The target is a DUF1450 domain-containing protein from Clostridium.

Target sequence: MSKKVSFCMCNEGYEKLMEKVKEIHGDFVITENKCIGVCNLCGYKYIARVDGKLIESEDIEEAYNLIEASIRA

Starting antibody Fv, with heavy (HC) and light (LC) chains each numbered sequentially: VH: EVQLVQSGAEVKKPGASVKVSCKASGYSFTDYFMHWVRQAPGQGLEWIGGINPFNGKTYYRRKFQGRVTMTADTSTSTVYMELSSLRSEDTAVYYCARIVFDYELQVSAMGYWGQGTLVTVSS VL: DVQVTQSPSSLSASVGDRVTITCRSSQSITRQSGSSTLSWYLHKPGKAPQLLIYDTSTRASGVPDRFSGSGSGTDFTLTISSLQPEDFATYYCLQEYYDTDTFGQGTKVEIK

The two are predicted to dock like this:
Amino acid sequence: MSKKVSFCMCNEGYEKLMEKVKEIHGDFVITENKCIGVCNLCGYKYIARVDGKLIESEDIEEAYNLIEASIRA
Amino acid sequence: EVQLVQSGAEVKKPGASVKVSCKASGYSFTDYFMHWVRQAPGQGLEWIGGINPFNGKTYYRRKFQGRVTMTADTSTSTVYMELSSLRSEDTAVYYCARIVFDYELQVSAMGYWGQGTLVTVSS
Amino acid sequence: DVQVTQSPSSLSASVGDRVTITCRSSQSITRQSGSSTLSWYLHKPGKAPQLLIYDTSTRASGVPDRFSGSGSGTDFTLTISSLQPEDFATYYCLQEYYDTDTFGQGTKVEIK
């Protein structure tokens, strides 16, 4: 199933998370934005949105696992 | 309803500083990046910079580095842009603009704009 | 900073005309993800700028479908398929590379 995943360009480390998603799910629509509506999390957590649903975690491995879980739902 | 209300017009002499305010309402202030854009008479739009209002991290266009300071006051939901060492070419209408995030398309842009603040720099 | 150049600087057109405005960046603004963060704004004197198109081709809410955007890499286009009286304004593209944003110099669309 094709999904849309958005990342915040101000979120440190988002490139690694994004590259892994793109490598595994090459048919997904991936966007990068200066803000995805949670600037209050941008400096503390890894953040992304999968079909608009917020993914957040302090741990990059957990963030990836949450993205994968949201993709499969 | 998202609203951005800016401070009133200012007249300044060369070498002075100006501080323009942008008071936000109708949304969670610290969630959204705020931009500043200006337009001098007869000129196009020019991006000055922006601020993450939660942690105060700023991004400035290189030509304004050293002369511009942006701050945010979460207690009043207000962003400020201060421009120092004013010159006549700094005469412009200054706008604040908040991003809009399209949750369906998952993209952002400058969708909400303040009314503008005219700053006139003259001898 | 990435430089952005619009063409033409101005044009005269009649109601019903098809109008094409181009925006060219000094380097590719297509990110590693493949997205191109290029948007278009309309600006009339005495009013705040108005968002028309974002993410290259997506119309903002309430923008008529006569407005369309396209492009990739360094070359981007705004098209108005049938110019209306309310479309006489100055149009700006905006690129958003990571740390800085850059507007084009603007294209003034005037009634012939």
């Amino acid at each position: 199933m094709s999904k849309k995943v958005s990342f915040c360009m101000c979120n440190e480390g988002y490139e690694k998370l994004m590259e892994k998603v793109k490598e595994i799910h090459g048919d997904f629509v991936i966007t990068e934005n200066k803000c995805i509506g949670v600037c209050n999390l941008c400096g503390y957590k890894y953040i992304a949105r999968v079909d608009g649903k917020l993914i957040e975690s302090e741990d990059i491995e957990e963030a990836y696992n949450l993205i994968e879980a949201s993709i499969r739902a | 309803e998202v609203q951005l209300v800016q401070s009133g017009a200012e007249v300044k002499k060369p070498g002075a500083s100006v501080k323009v305010s942008c008071k936000a309402s109708g949304y969670s202030f610290t969630d959204y990046f705020m931009h500043w854009v200006r337009q001098a008479p007869g000129q196009g739009l020019e991006w000055i910079g922006g601020i993450n209002p939660f942690n105060g991290k700023t991004y400035y266009r290189r030509k304004f580095q050293g002369r511009v300071t942006m701050t945010a006051d979460t207690s009043t939901s207000t962003v400020y842009m201060e421009l120092s060492s004013l010159r006549s070419e700094d005469t412009a209408v200054y706008y604040c603009a908040r991003i809009v995030f399209d949750y369906e398309l998952q993209v952002s842009a400058m969708g909400y704009w303040g009314q503008g603040t005219l700053v006139t720099v003259s001898s | 900073d990435v430089q952005v150049t619009q063409s033409p600087s101005s044009l005269s057109a009649s109601v019903g005309d098809r109008v094409t405005i181009t925006c060219r960046s000094s380097q590719s603004i297509t990110r590693q993800s493949g997205s191109s963060t290029l948007s278009w704004y309309l600006h009339k004197p005495g009013k705040a700028p108005q968002l028309l198109i974002y993410d290259t081709s997506t119309r903002a809410s309430g923008v008529p479908d006569r407005f369309s955007g396209s492009g990739s890499g360094t070359d981007f286009t705004l098209t108005i398929s049938s110019l209306q009286p309310e479309d006489f304004a100055t149009y700006y593209c905006l690129q958003e590379y990571y740390d800085t944003d850059t507007f084009g110099q603007g294209t003034k669309v005037e009634i012939k």

All structures and binding outcomes described here are computed predictions, and none has been measured.

The first mutant combines HC N52F with LC Q32Y. HC N52 rests against target C39, while LC Q32 has no stable contact. The pair is computed to be unfavorable, so the starting design remains the parent, the best design so far. No reliable pose emerges, although a phenyl ring may be too bulky for the asparagine's place.

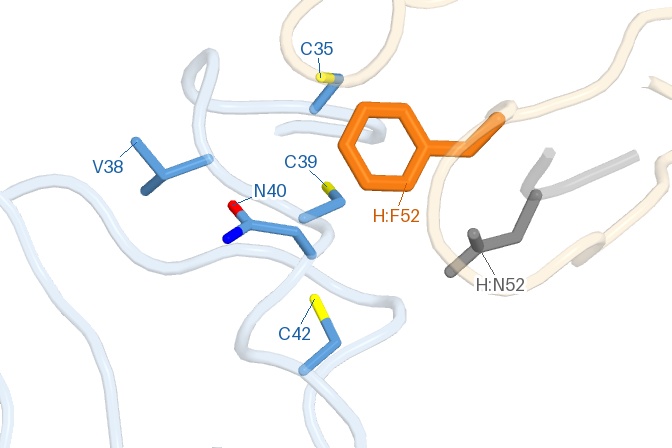
HC N52F near target C39, N40 and C42, with the old side chain in gray, the new one in orange and target residues in blue. The close-ups each come from a single predicted structure, whose polar contacts are dashed; some don't hold up in repeat predictions, and the text doesn't count them.

Next come HC Q106Y, LC G34E and LC T37H. Neither LC residue has a steady partner, but HC Q106 hydrogen-bonds to the backbone of target K4, D51 and G52 and lies against target S6 and R49. Predicted binding is weaker. The complex cannot be modelled confidently, but tyrosine probably cannot reproduce the bonds of glutamine's amide.

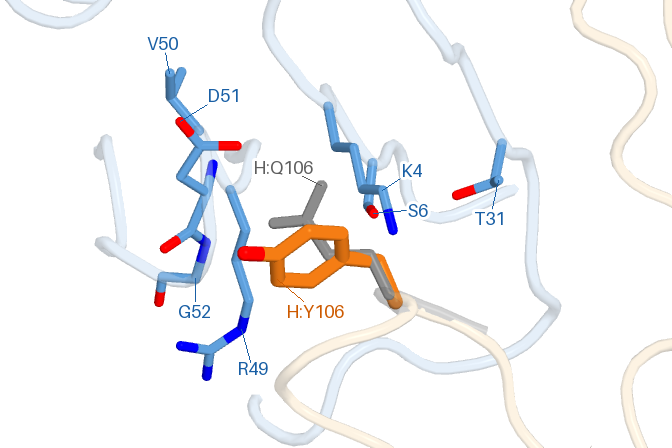
HC Q106Y among target K4, S6, R49, D51 and G52.

Another mutant carries HC F33M, HC I99F and LC E96Q. In the parent, HC F33 touches target K34 and C35, HC I99 touches target C35, and LC E96 makes no consistent contact. Predicted binding is essentially unchanged, and the parent is kept. HC M33 shifts to target C39, while HC F99 covers target K34 and C35 and LC Q96 also meets that lysine. HC N52 and HC Y59 lose contacts, so gains and losses may cancel.

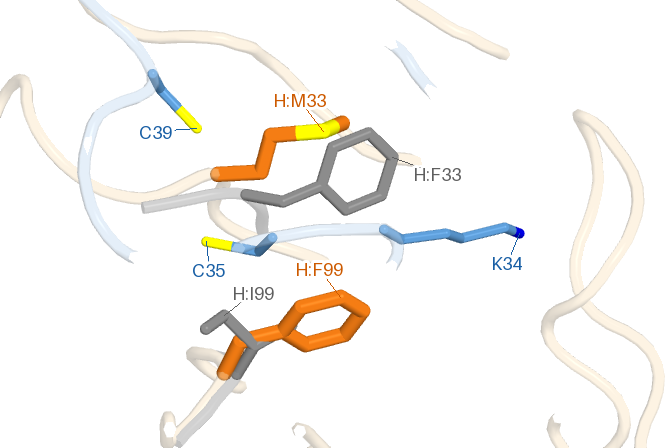
HC F33M and HC I99F with target K34, C35 and C39.

HC D31T and HC F54G are tried together. HC D31 forms backbone-to-backbone hydrogen bonds with target V38 and C39, and HC F54 lies against target C39, N40 and Y44. The substitutions are expected to enhance affinity greatly, and this mutant becomes the parent. HC T31 keeps the bond to target C39 and touches target G37, while HC G54 only grazes the surface. HC T30 now packs against target N40, and HC N55 bonds to the backbone of target C10. Removing the ring may let its neighbors settle closer, though neither substitution is tested alone.

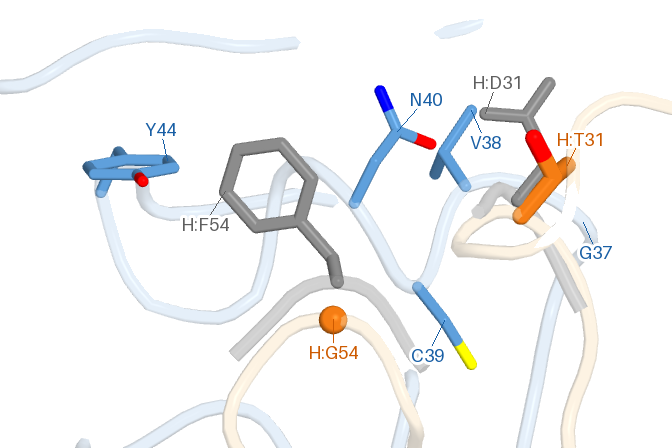
HC D31T and HC F54G beside target G37, V38, C39, N40 and Y44.

HC G54V and HC F101T then replace that glycine, which skims target C39 and N40, and a ring that leans on target I36 and R49. The result is computed to be unfavorable. HC V54 packs against target C39 and N40, but HC T101 only brushes target G37, and HC Q106 loses its bonds to target K4 and G52. Threonine is probably too short to cover the isoleucine and the arginine's long side chain.

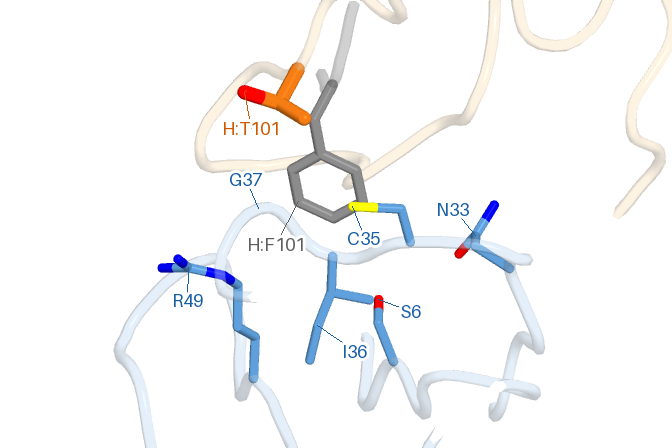
HC F101T with target I36, G37 and R49.

The next pair is HC N52Y and HC Y59I. In this parent, HC N52 contacts target C10 and C39, while HC Y59 touches target M9, C10 and K34 and bonds to the methionine's backbone. The pair is expected to reduce affinity. HC Y52 adds contacts with target K34 and C42, but HC I59 retains only target K34, and the HC N55 bond moves from target C10 to C42. The new contacts may not make up for a disturbed fit around target C10.

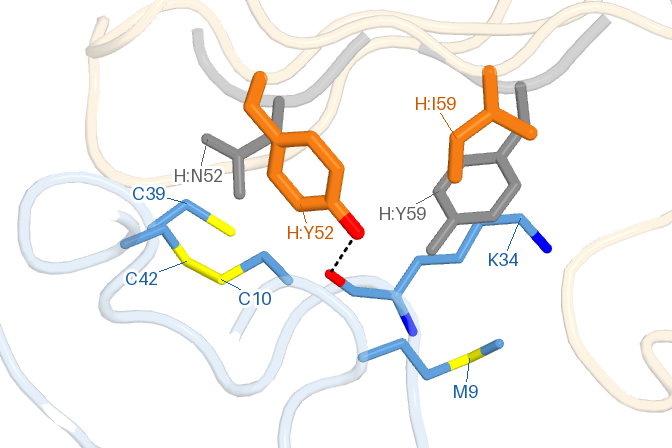
HC N52Y and HC Y59I among target M9, C10, K34, C39 and C42.

HC Y32K, HC N52R and LC S35H alter, respectively, a residue on target G37, one on target C10 and C39, and one without a regular partner. Predicted binding is much weaker. With no trustworthy pose, one can only suggest that long, charged side chains suit this cysteine- and glycine-rich patch poorly. Each mutant that enlarges HC N52 has fared worse, though always alongside other substitutions.

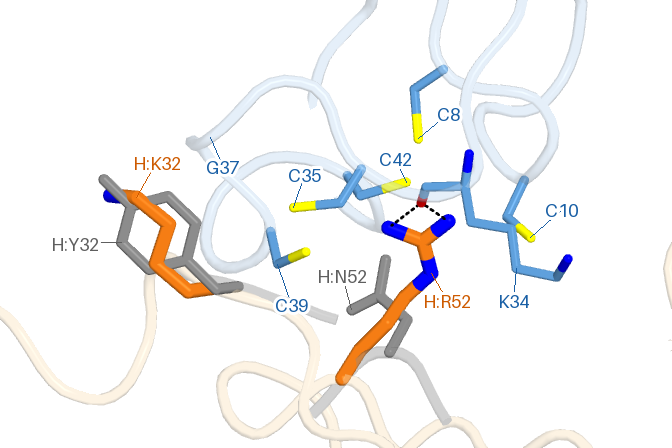
HC N52R and HC Y32K near target C10, G37 and C39.

HC F33D and HC F101L exchange two rings, the first against target C10, K34 and C35 and the second against target I36 and R49. This is computed to be strongly unfavorable. HC D33 keeps only target C35, forming no salt bridge with the nearby lysine, and HC L101 keeps only target I36. Lost nonpolar coverage and the cost of burying a carboxylate are plausible causes.

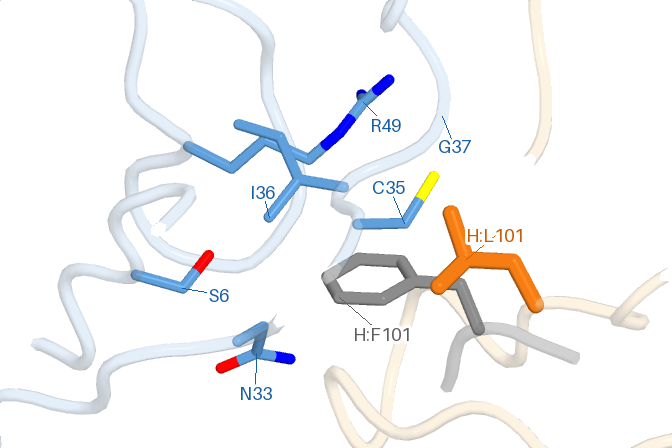
HC F101L beside target I36, G37 and R49.

A further mutant joins HC Y32N, HC F33D and HC Q106R. The parent's two rings cover target G37, C10, K34 and C35, while its glutamine bonds to the backbone of target K4 and G52. These substitutions are expected to reduce affinity sharply. The binding geometry is too uncertain to interpret, but both mutants containing HC F33D do badly, consistent with a need for a nonpolar residue there.

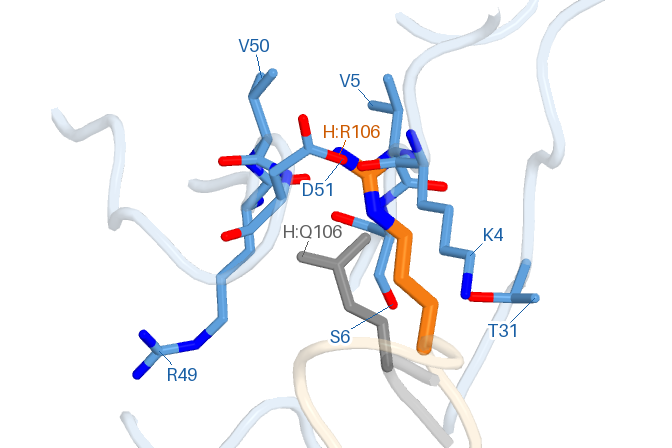
HC Q106R, laid onto the parent's pose, with target K4, S6, R49 and D51.

HC Q106M is paired with LC R31S, replacing the same glutamine and an arginine that lightly contacts target I30 and E32. The pair is computed to be about neutral and is not carried forward. HC M106 lacks the amide's bonds but fits against target K4, S6, R49, D51 and G52. LC S31 grazes target I30, and LC S33 gains a bond to that residue's backbone. A flexible, unbranched side chain of glutamine's size seems able to compensate through packing.

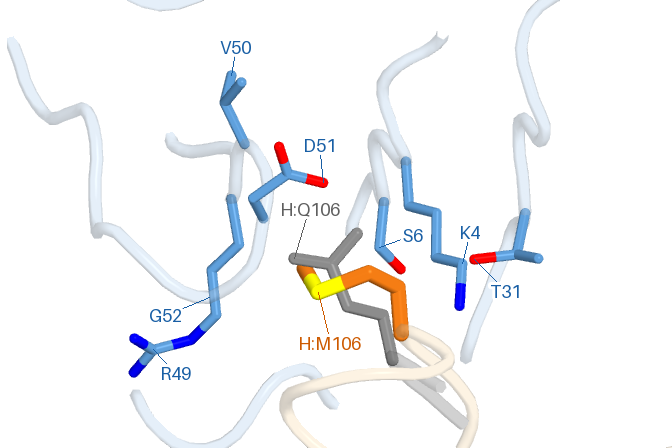
HC Q106M among target K4, S6, R49, D51 and G52.

HC T31N and HC Y59P follow. HC T31 touches target G37 and shares a backbone bond with target C39, and HC Y59 lies across target M9, C10 and K34. Predicted binding is stronger, making this the new parent. HC N31 has backbone bonds to both target V38 and C39, HC S108 gains a bond to target N33, and HC P59 scarcely reaches target K34. The added bonds may outweigh the lost tyrosine contacts, or proline may steady the local backbone.

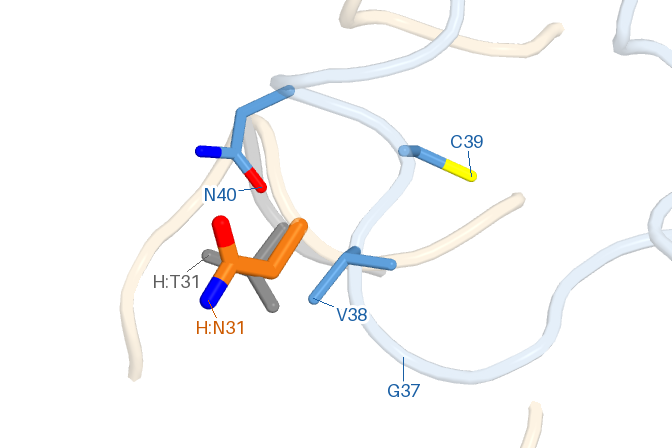
HC T31N alongside target G37, V38, C39 and N40.

Into this parent go HC G54Y, HC Q106F and LC D99S. HC G54 skims target C39 and N40, HC Q106 bonds to target K4, S6, R49 and G52, and the backbone of LC D99 bonds to target K34. The combination is computed to be highly unfavorable. No dependable structure results, but rigid rings could crowd both HC sites, and phenylalanine cannot replace the amide's hydrogen bonds.

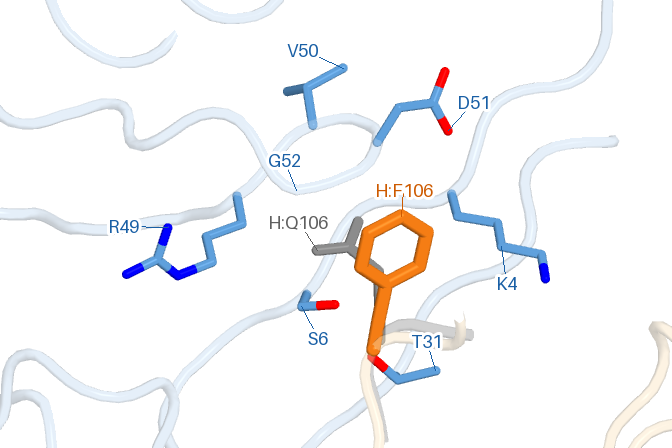
HC Q106F with target K4, S6, R49, D51 and G52.

HC P59G and LC R31K change a proline at the edge of target K34 and an arginine now resting on target T31. Predicted binding is far weaker. HC G59 has no lasting contact, LC K31 moves to target E32, HC W47 leaves target K34, and HC N52 and HC N55 lose interactions with target C10. Because the proline itself touches so little, glycine's flexibility may be unsettling its neighbors, although the LC substitution could contribute.

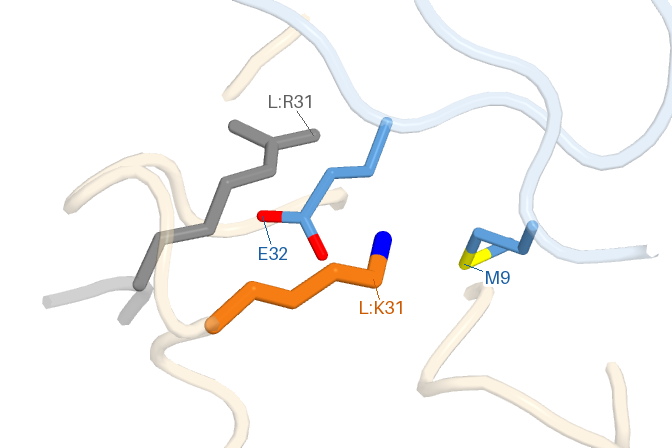
LC R31K near target M9 and E32, with the parent laid onto the mutant's pose.

HC K57N comes with HC Y103V. HC K57 touches target C10 and forms a salt bridge with target E12, and HC Y103 lies against target R49. The mutant is expected to reduce affinity substantially. HC N57 loses the salt bridge and hardly meets target C10, while HC V103 contacts target G52 instead of the arginine. Loss of the charge pair is a plausible explanation.

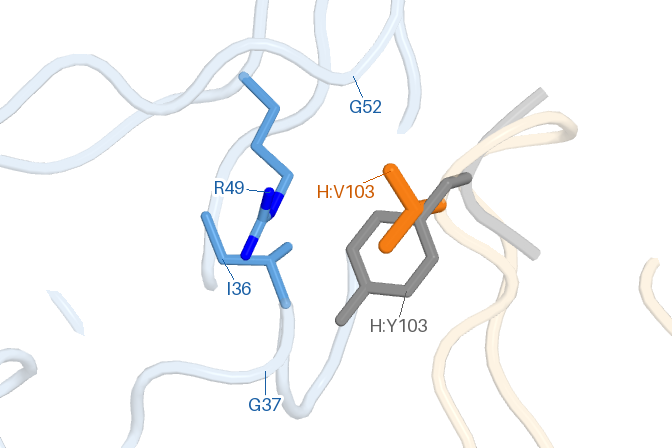
HC Y103V with target I36, G37, R49 and G52.

HC Y103V is also tried with HC N31T and LC G34I. In the parent, HC Y103 touches target R49, HC N31 has backbone bonds to target V38 and C39, and LC G34 has no steady partner. This set is computed to be favorable and is kept. HC V103 again meets target G52, HC T31 retains the bond to target C39, and LC I34 stays unengaged. HC H35, P59 and F101 gain packing against target K34, M9 and G37, respectively, while some backbone bonds from HC E104 and Q106 disappear. These contacts do not clearly explain the gain, but the result points to HC K57N as the likelier liability in the preceding mutant.

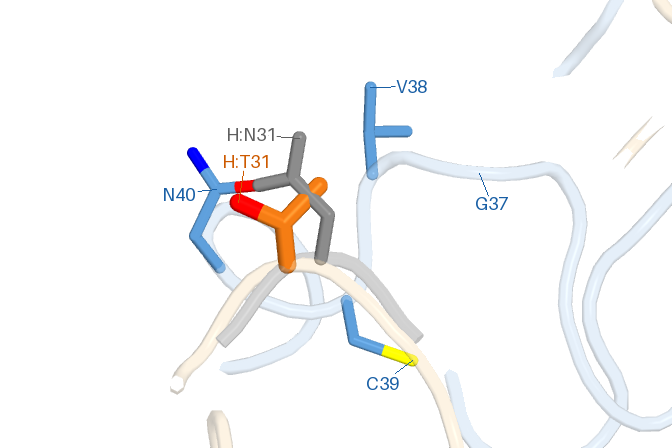
HC N31T beside target G37, V38, C39 and N40.

HC Q106N and LC Y97W are made in this new parent. HC Q106 bonds to target S6 and the backbone of target K4, D51 and G52, while the backbone of LC Y97 bonds to target K34. Predicted binding is weaker, and the parent stands. LC W97 preserves its bond, but HC N106 keeps only the bond to target S6 and contact with target R49. One methylene shorter, its amide apparently cannot reach the target backbone.

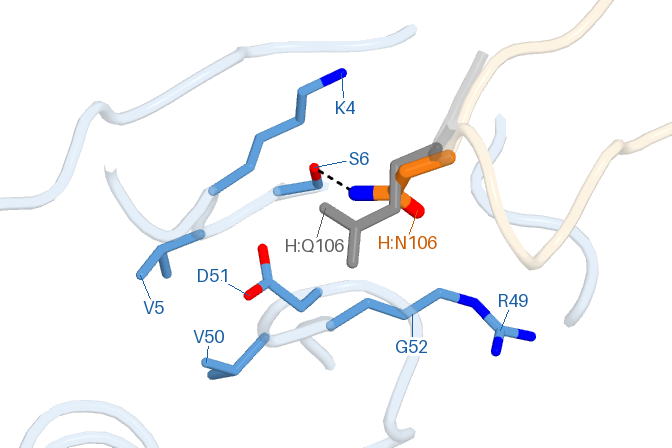
HC Q106N among target K4, S6, R49, D51 and G52.

The best design overall carries HC D31T, F54G, Y59P and Y103V together with LC G34I, and its predicted binding is much stronger than that of the starting design.

Final sequence: VH: EVQLVQSGAEVKKPGASVKVSCKASGYSFTTYFMHWVRQAPGQGLEWIGGINPGNGKTPYRRKFQGRVTMTADTSTSTVYMELSSLRSEDTAVYYCARIVFDVELQVSAMGYWGQGTLVTVSS VL: DVQVTQSPSSLSASVGDRVTITCRSSQSITRQSISSTLSWYLHKPGKAPQLLIYDTSTRASGVPDRFSGSGSGTDFTLTISSLQPEDFATYYCLQEYYDTDTFGQGTKVEIK

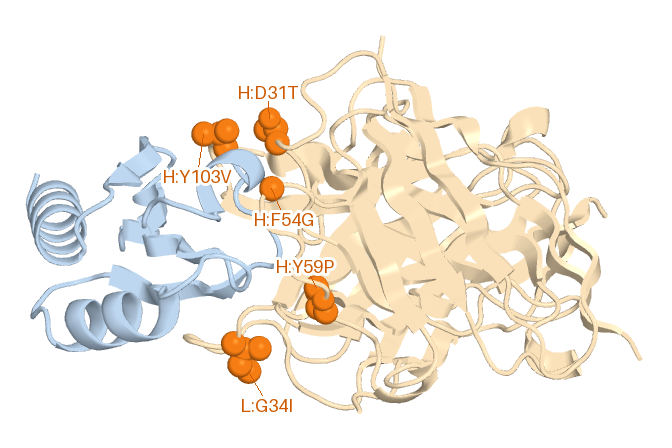
The final complex, with the target in pale blue, the binder in pale orange and side chains that differ from the start as orange spheres.

Against this target, the predictions favor an interface carried mainly by the HC, though the substitutions come in groups and individual roles are inferred. HC 106 suits glutamine, whose amide reaches the backbone of target K4, D51 and G52. Methionine appears tolerated, whereas mutants with asparagine, arginine or an aromatic ring there fare worse. Phenylalanine suits HC 101, over target I36 and R49, and HC 33, over target C10, K34 and C35. Smaller residues at the former and aspartate at the latter are best avoided. Lysine is worth keeping at HC 57, near target C10 and E12, and LC D101 supplies a modelled salt bridge to target K34, although it is never varied.

Around target C10, C39 and N40, the predictions favor a close backbone fit over added bulk: threonine or asparagine at HC 31, asparagine rather than a large residue at HC 52, glycine at HC 54, and proline rather than glycine at HC 59.